The target is MCUb, a regulatory subunit of the mitochondrial calcium uniporter, here a mammalian sequence that may cover just one domain.

Target sequence: QVLCVKLCESLKCYQAHLYSTVAPPDEVTVSYRHGLPLITLTLPSRNERCQFVVKPMLSTVGSFLQDVQNEDKGVKNAAIFTADGSEIATSTLMGFLLMNDFKLVINKITYDVQCP

The starting design is a 94-residue minibinder: SKLEKILKGEDPELVDFLKSQFAAVKEEFKEKNKNGSYTSEELTKLFKQIAPKRQEPFMNYLKKYPEPKADKYFAIYVLYKKEARKEAIEEILN

The predicted pose of the binder on its target:
């Protein structure tokens, strides 16, 4: 995930220059770049957005949540739920998750995530 | 069409799977809409309720491929779904 962090930092710096007077949005988004899903979120200990590159048929919910926690030790707990509120098992492939809208919970804050 | 452009040069099995799956999604979409919503936003919500019902068979189909190919086919699915939704909604609103 070192490459993923490097790409996210570069994108944040470039976008920040284009929108320097606007505070980063406190939302979680899914987008696609070069055929791979990107999950963008604001880490609780940072005032900048970070993008996580996800391999939908390799990465699991658990590995994604661990990557988030590794990037910011201020993430004390995190979980993913279906849009109707059922917790999603950490062994679930991210590809299953990313086909649907879902909820991401970080430090008891719930983000409603719309998938494309 | 844009759907055919997305599928150009792709594995015939993938092409057949995507066409069959989204033909079934479109059929259910039309059936559920005959007494339902008519705004673009309402139709988008309806499509998002219907399409996920067929996701597990596609994900299971992808598991037979090595990871780079499976990730590529997943990206094609996402693009195809987006355009199929757009086309299905346009057919109803015109």
């Amino acid at each position: 995930q070192v490459l993923c962090v490097k790409l996210c930092e570069s994108l944040k710096c470039y976008q920040a220059h284009l929108y320097s007077t606007v505070a980063p949005p406190d939302e979680v988004t899914v987008s696609y770049r070069h055929g791979l899903p990107l999950i963008t979120l604001t880490l609780p200990s940072r005032n900048e957005r970070c993008q996580f590159v996800v391999k939908p048929m390799l990465s699991t919910v658990g590995s994604f949540l661990q990557d988030v926690q590794n990037e910011d030790k201020g993430v004390k707990n995190a979980a993913i739920f279906t849009a109707d509120g059922s917790e999603i098992a950490t062994s679930t492939l991210m590809g299953f998750l990313l086909m649907n809208d879902f909820k991401l919970v970080i430090n008891k804050i719930t983000y409603d995530v719309q998938c494309p | 069409s844009k759907l055919e452009k997305i599928l150009k040069g792709e594995d015939p099995e993938l092409v057949d799977f995507l066409k069959s799956q989204f033909a079934a999604v479109k059929e259910e979409f039309k059936e559920k809409n005959k007494n339902g919503s008519y705004t673009s936003e309402e139709l988008t919500k309806l499509f998002k309720q219907i399409a996920p019902k067929r996701q597990e068979p596609f994900m299971n189909y992808l598991k037979k491929y090595p990871e780079p190919k499976a990730d590529k086919y997943f990206a094609i699915y996402v693009l195809y779904k987006k355009e199929a939704r757009k086309e299905a909604i346009e057919e109803i609103l015109n």

The site on the target comprises a helical patch (G95, F96, L98, M99), strand residues Y32, L36 and P37, and loops carrying G35, K55 to L58, L93, N100, D101 and Q114 to P116. The binder meets it with helices 3 and 4 and the loop between them.

All structures and effects described here are computed predictions, not measurements. Each variant is built on the best design so far and compared with it, and its substitutions are dropped unless it takes the lead.

## Variant 1

E56Q/A70S/K81R changes both contacting helices. Binder E56 rests on target F96, A70 touches target M57, and K81 hydrogen-bonds to the backbone of target M99 and P116.

The variant outperforms the start in silico and is carried forward. Q56 stays on F96, S70 only grazes M57, and R81 keeps the M99 bond while also lying against that residue. Arginine's broad end group or the removal of a charge beside an aromatic ring may help, but the effects cannot be separated.

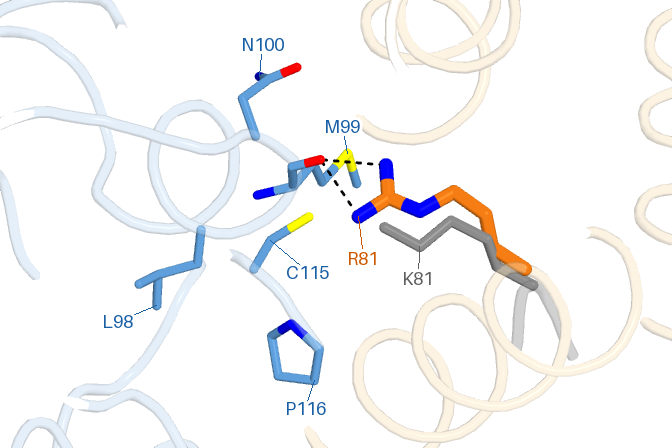
K81R near target M99 and P116, with the old side chain gray, the new one orange and target residues blue. These views use one predicted model apiece and draw its polar contacts as dashes; only those that persist from model to model count as bonds in the text.

## Variant 2

P52A/Q55D sits in helix 3. Binder P52 leans on target N100, while Q55 contacts target F96 and M99 and hydrogen-bonds to N100 and the F96 backbone.

Predicted affinity rises, making this the best design so far. A52 hardly reaches N100, and D55 retains the M99 contact and the N100 bond. The new contacts offer little explanation, though replacing a proline may steady the helix.

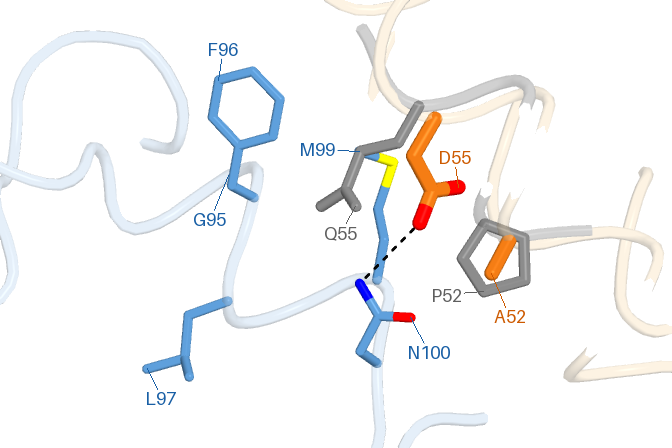
Q55D and P52A beside target F96, M99 and N100.

## Variant 3

In L18I/D71L/K82Q, binder L18 has no lasting target contact. D71 touches target L36 and forms a salt bridge with target K55, and K82 lies against target P116.

The combination is predicted to be advantageous, and all three are kept. L71 nestles against L36 and P56, Q82 stays on P116, and I18 remains off the interface. Leucine plausibly suits these nonpolar neighbours better than aspartate, especially as binder E67 still pairs with K55.

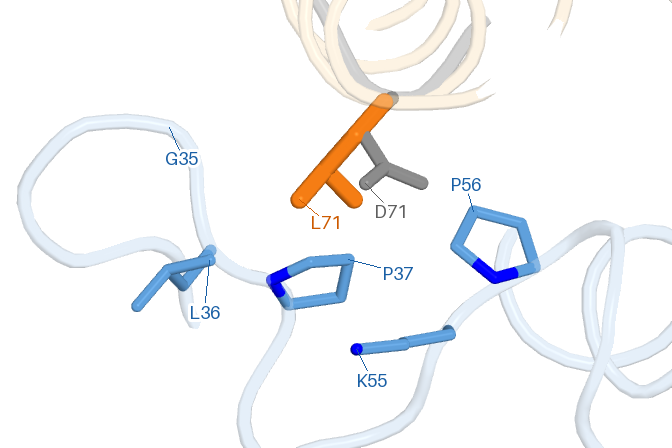
D71L near target L36, K55 and P56.

## Variant 4

I50V/F74L/E90K includes one interface residue, binder F74, which sits among target Y32, P56, G95, L98 and M99. Neither I50 nor E90 makes steady contact.

By the model, this variant is far less likely to bind. No reliable complex emerges, so there are no new contacts to inspect. Leucine may be too small to replace the ring, although the other substitutions could disturb the binder itself.

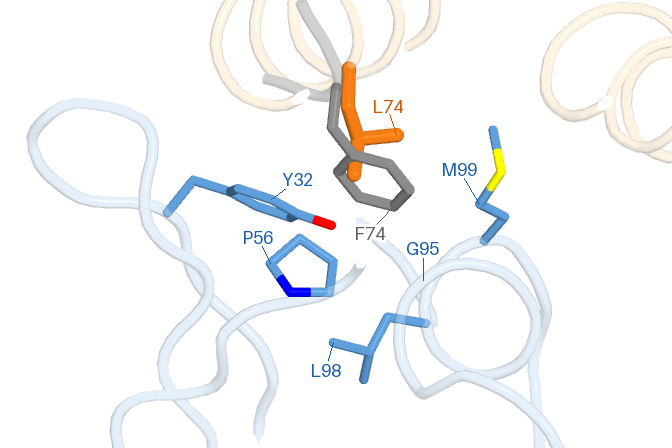
F74L amid target Y32, P56, G95, L98 and M99.

## Variant 5

Next comes K48A/A52L/L71I. Binder K48 forms a salt bridge with target D101 and a hydrogen bond to the target C115 backbone. A52 grazes target N100, and L71 touches target L36 and P56.

The set is predicted to be very harmful. A48 makes neither polar interaction, L52 finds no stable partner, and I71 shifts to target G35 and L36. Losing the lysine's anchoring is a likely cause.

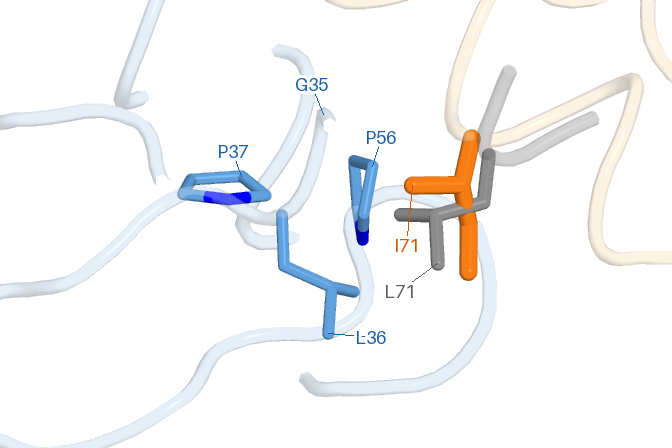
L71I beside target G35, L36 and P56.

## Variant 6

L71I/F74Y/V78A runs along helix 4. Binder L71 contacts target L36 and P56, F74 occupies the pocket between target Y32 and M99, and V78 touches Y32.

These substitutions are predicted to be tolerated, with no real gain, so they are not kept. I71 holds L36, and A78 still reaches Y32. Y74 keeps most of the ring's contacts and adds a hydrogen bond to the target G95 backbone, suggesting that either aromatic fits. The result also points away from L71I as the main problem in variant 5.

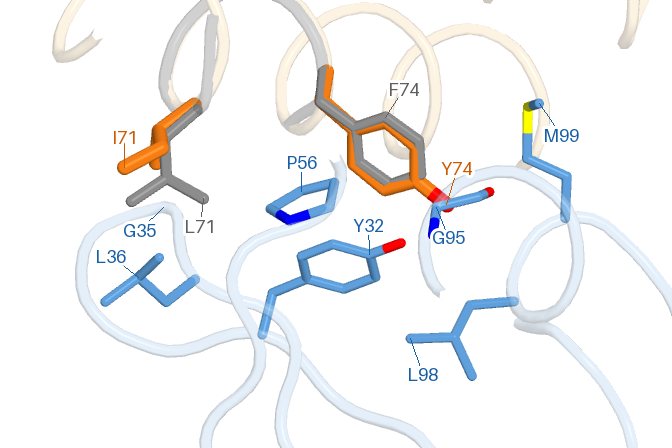
F74Y and L71I near target Y32, L36, P56 and G95.

## Variant 7

D55E/Y77F/R81N alters three binder residues that touch target M99. D55 also contacts target F96 and hydrogen-bonds to target N100, and R81 bonds to the M99 backbone.

Predicted affinity falls steeply, and the model cannot place the binder with confidence. Lengthening residue 55 and shortening residue 81 may put their polar groups out of register, but losing the Y77 hydroxyl could also matter.

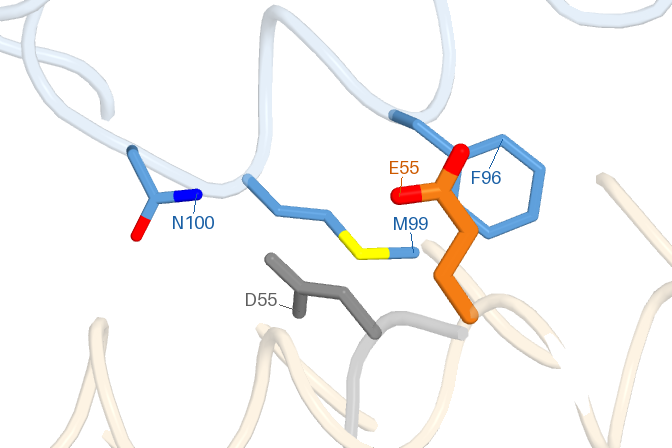
D55E near target F96, M99 and N100.

## Variant 8

With F58L/L62R/R85Q, the residues replaced are binder F58 on target M99, L62 on target M57, and R85, which just brushes target P116.

This variant badly underperforms in silico. Each replacement keeps its partner, but binder D55, M59 and E67 each lose a contact. A smaller side chain on one methionine and a charge on the other probably make a poorer hydrophobic seal.

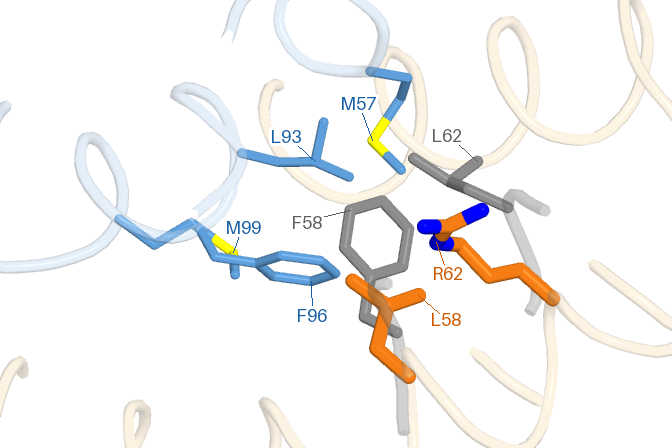
L62R and F58L beside target M57 and M99.

## Variant 9

Q56M/M59Q/V78I involves binder Q56 on target F96, V78 on target Y32, and M59, which spans target M57, L93, G95, F96 and M99.

The change is predicted to be severely damaging. I78 remains on Y32, but M56 has no steady contact and Q59 retains only F96. Glutamine is close to methionine in length, so its polarity is the likelier mismatch with this greasy patch.

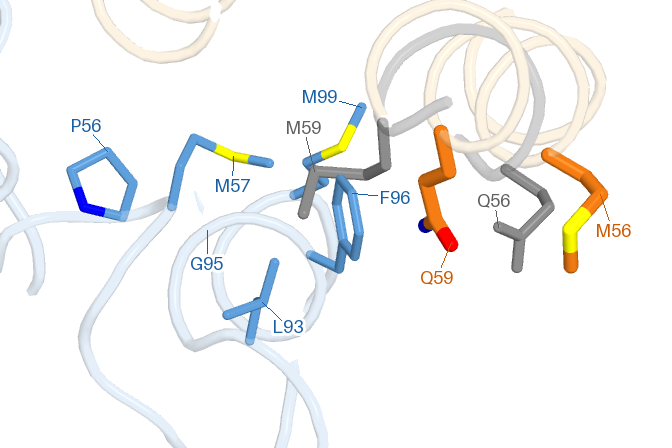
M59Q and Q56M near target M57, L93, F96 and M99.

## Variant 10

In E67K/V78L/R85I, binder loop residue E67 starts out salt-bridged to target K55 and touching target L58. V78 contacts target Y32, and R85 skims target P116.

Binding becomes much less likely by the model, which finds no trustworthy arrangement of the two chains. A lysine facing K55 would turn attraction into repulsion, and the larger L78 might crowd Y32.

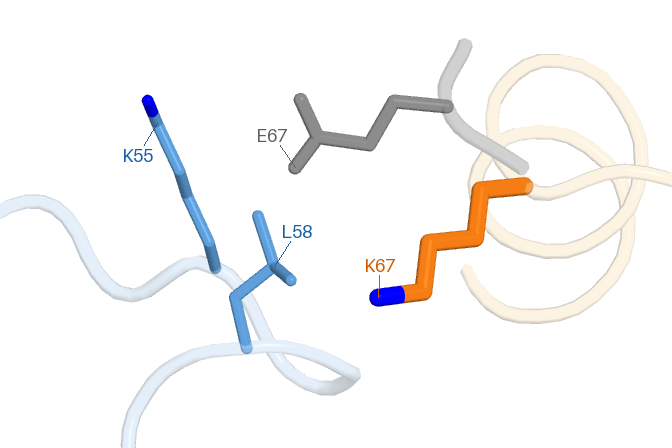
E67K next to target K55 and L58.

## Variant 11

Q56L/R81K/Q82R replaces binder Q56 on target F96, R81 on target M99 and its backbone, and Q82 on target P116.

The variant underperforms in silico. L56 and R82 keep their partners, while K81 keeps the backbone bond but no longer packs against M99. Binder K48 also loses its bond to target C115. Arginine may cover M99 better than lysine does, which would agree with variant 1.

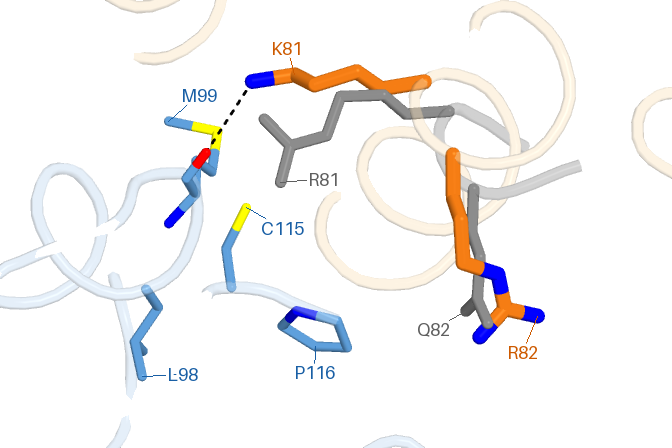
R81K and Q82R near target M99 and P116.

## Variant 12

K48H/A75S/R81L changes binder K48, which bonds to target D101 and C115, A75, which rests on target G35, and R81, which bonds to the target M99 backbone.

Together they are predicted to be harmful. S75 stays on G35, but H48 merely touches C115 and L81 scarcely reaches M99. The lost salt bridge and backbone bonds suggest that both 48 and 81 need long, basic side chains.

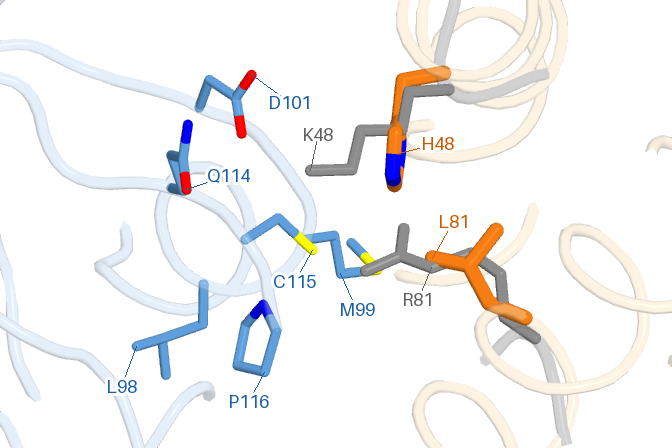
K48H and R81L near target M99, D101 and C115.

## Variant 13

Before A52R/A75M/R81Y, binder A52 grazes target N100, A75 contacts target G35, and R81 holds target M99.

Predicted affinity drops. R52 gains a hydrogen bond to N100, and M75 spreads over target Y32, G35 and P37. However, Y81 leaves M99, binder E67 loses its salt bridge, and F74 comes off Y32. The added contacts seem not to repay those they cost.

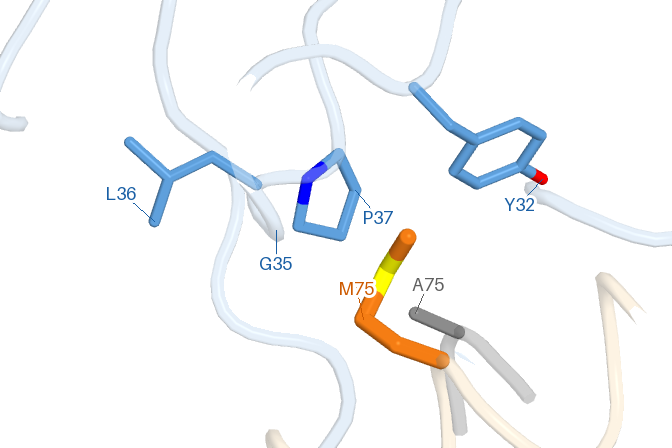
A75M against target Y32, G35 and P37.

## Variant 14

L62S/E67S/A75R replaces binder L62 on target M57, E67 on target K55 and L58, and A75 on target G35.

The modelled effect is strongly damaging. R75 still touches G35, but the serines hardly reach M57 and L58, and the salt bridge is gone. They are probably too short to hold the target loop.

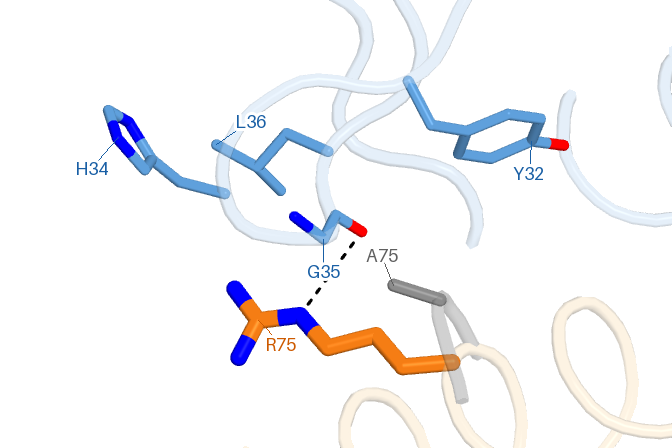
A75R beside target Y32, G35 and L36.

## Variant 15

For F58P/E67R/S70N, the original contacts are binder F58 with target M99, E67 with target K55 and L58, and S70 faintly with target M57.

Here the model predicts a large loss of affinity. N70 contacts M57, but P58 lets go of M99 and R67 brings a positive charge close to K55. Repulsion and a proline distorting helix 3 are both plausible causes.

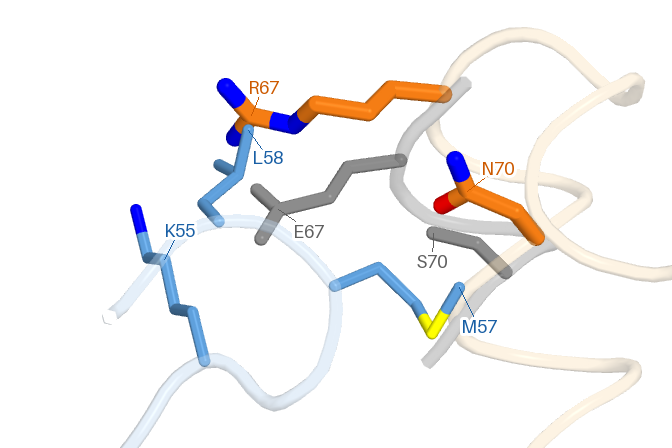
E67R and S70N near target K55, M57 and L58.

## Variant 16

N60D/Y61F changes two binder residues in helix 3, neither of which consistently touches the target.

The pair is predicted to be harmless but no improvement, and is not kept. D60 and F61 also stay clear of the target, which probably explains why little changes.

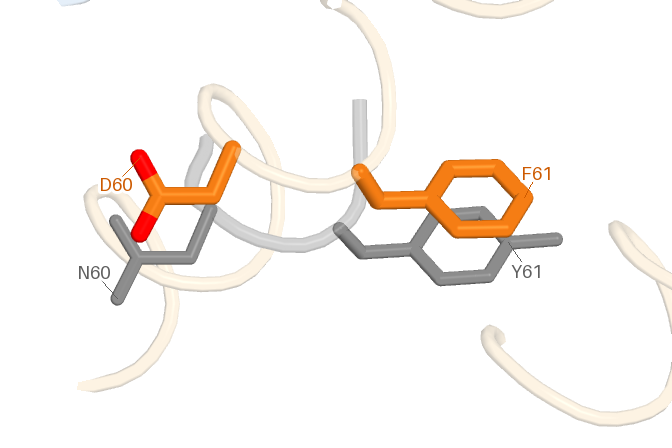
N60D and Y61F, with no target residue close enough to draw.

## Variant 17

E67Q/L71F swaps binder E67, the partner of target K55 and L58, and L71, which sits on target L36 and P56.

By the model, the variant is less likely to bind. F71 reaches L36 and the whole target stretch from K55 to L58, while Q67 keeps only L58. The wider contact apparently cannot offset the missing salt bridge, or the ring itself may shift the fit.

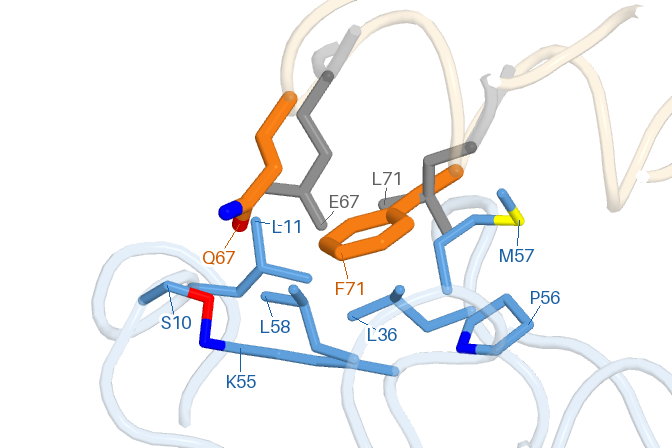
L71F and E67Q near target L36 and K55 to L58.

## Variant 18

L62F/Y77L/Q82V changes binder L62 on target M57, Y77 on target M99, and Q82 on target P116.

It underperforms the best design so far in silico. All three keep their partners, but binder F58 loses M99 and F74 loses target L98. The altered shapes may unsettle neighbouring packing, though the contacts single out no one substitution.

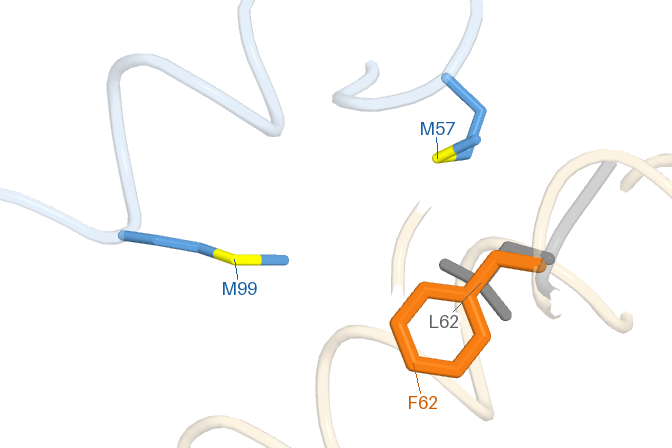
L62F near target M57 and M99.

## What this target wants from a binder

The overall best is variant 3, which far outperforms the start in silico. It carries L18I/P52A/Q55D/E56Q/A70S/D71L/K81R/K82Q.

Final sequence: SKLEKILKGEDPELVDFIKSQFAAVKEEFKEKNKNGSYTSEELTKLFKQIAAKRDQPFMNYLKKYPEPKSLKYFAIYVLYRQEARKEAIEEILN

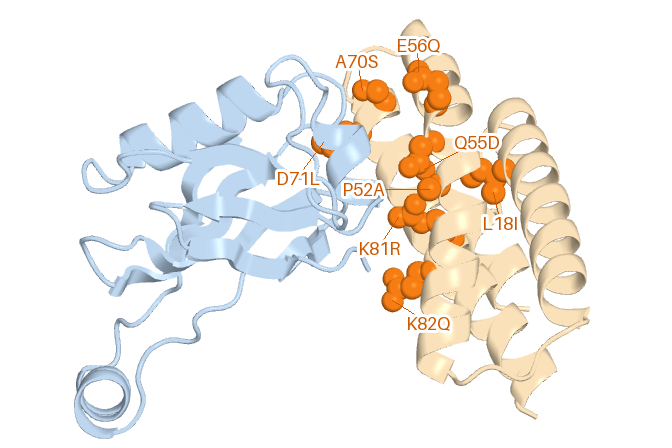
The final complex, with the target pale blue, the binder pale orange and side chains that differ from the start as orange spheres.

Because substitutions came in groups, each positional preference is an inference. The predictions favor a hydrophobic centre, with binder M59 across the target's M57, F96 and M99, and phenylalanine or tyrosine at binder 74, between target Y32 and M99. Binder F58 and Y77 cover target M99, L62 covers target M57, and leucine or isoleucine at 71 meets target L36.

Around that centre, they favor matched polar partners: binder K48 for target D101 and the C115 backbone, D55 for target N100, E67 for target K55, and R81 for the target M99 backbone. Every variant that replaces K48, E67 or R81 fares worse in the model. Small side chains appear to suit binder 52, 75 and 78.

The predictions argue against polar or charged residues at binder 59 and 62, a positive charge facing target K55, proline within helix 3, and extra bulk gained at the expense of an existing salt bridge or backbone hydrogen bond.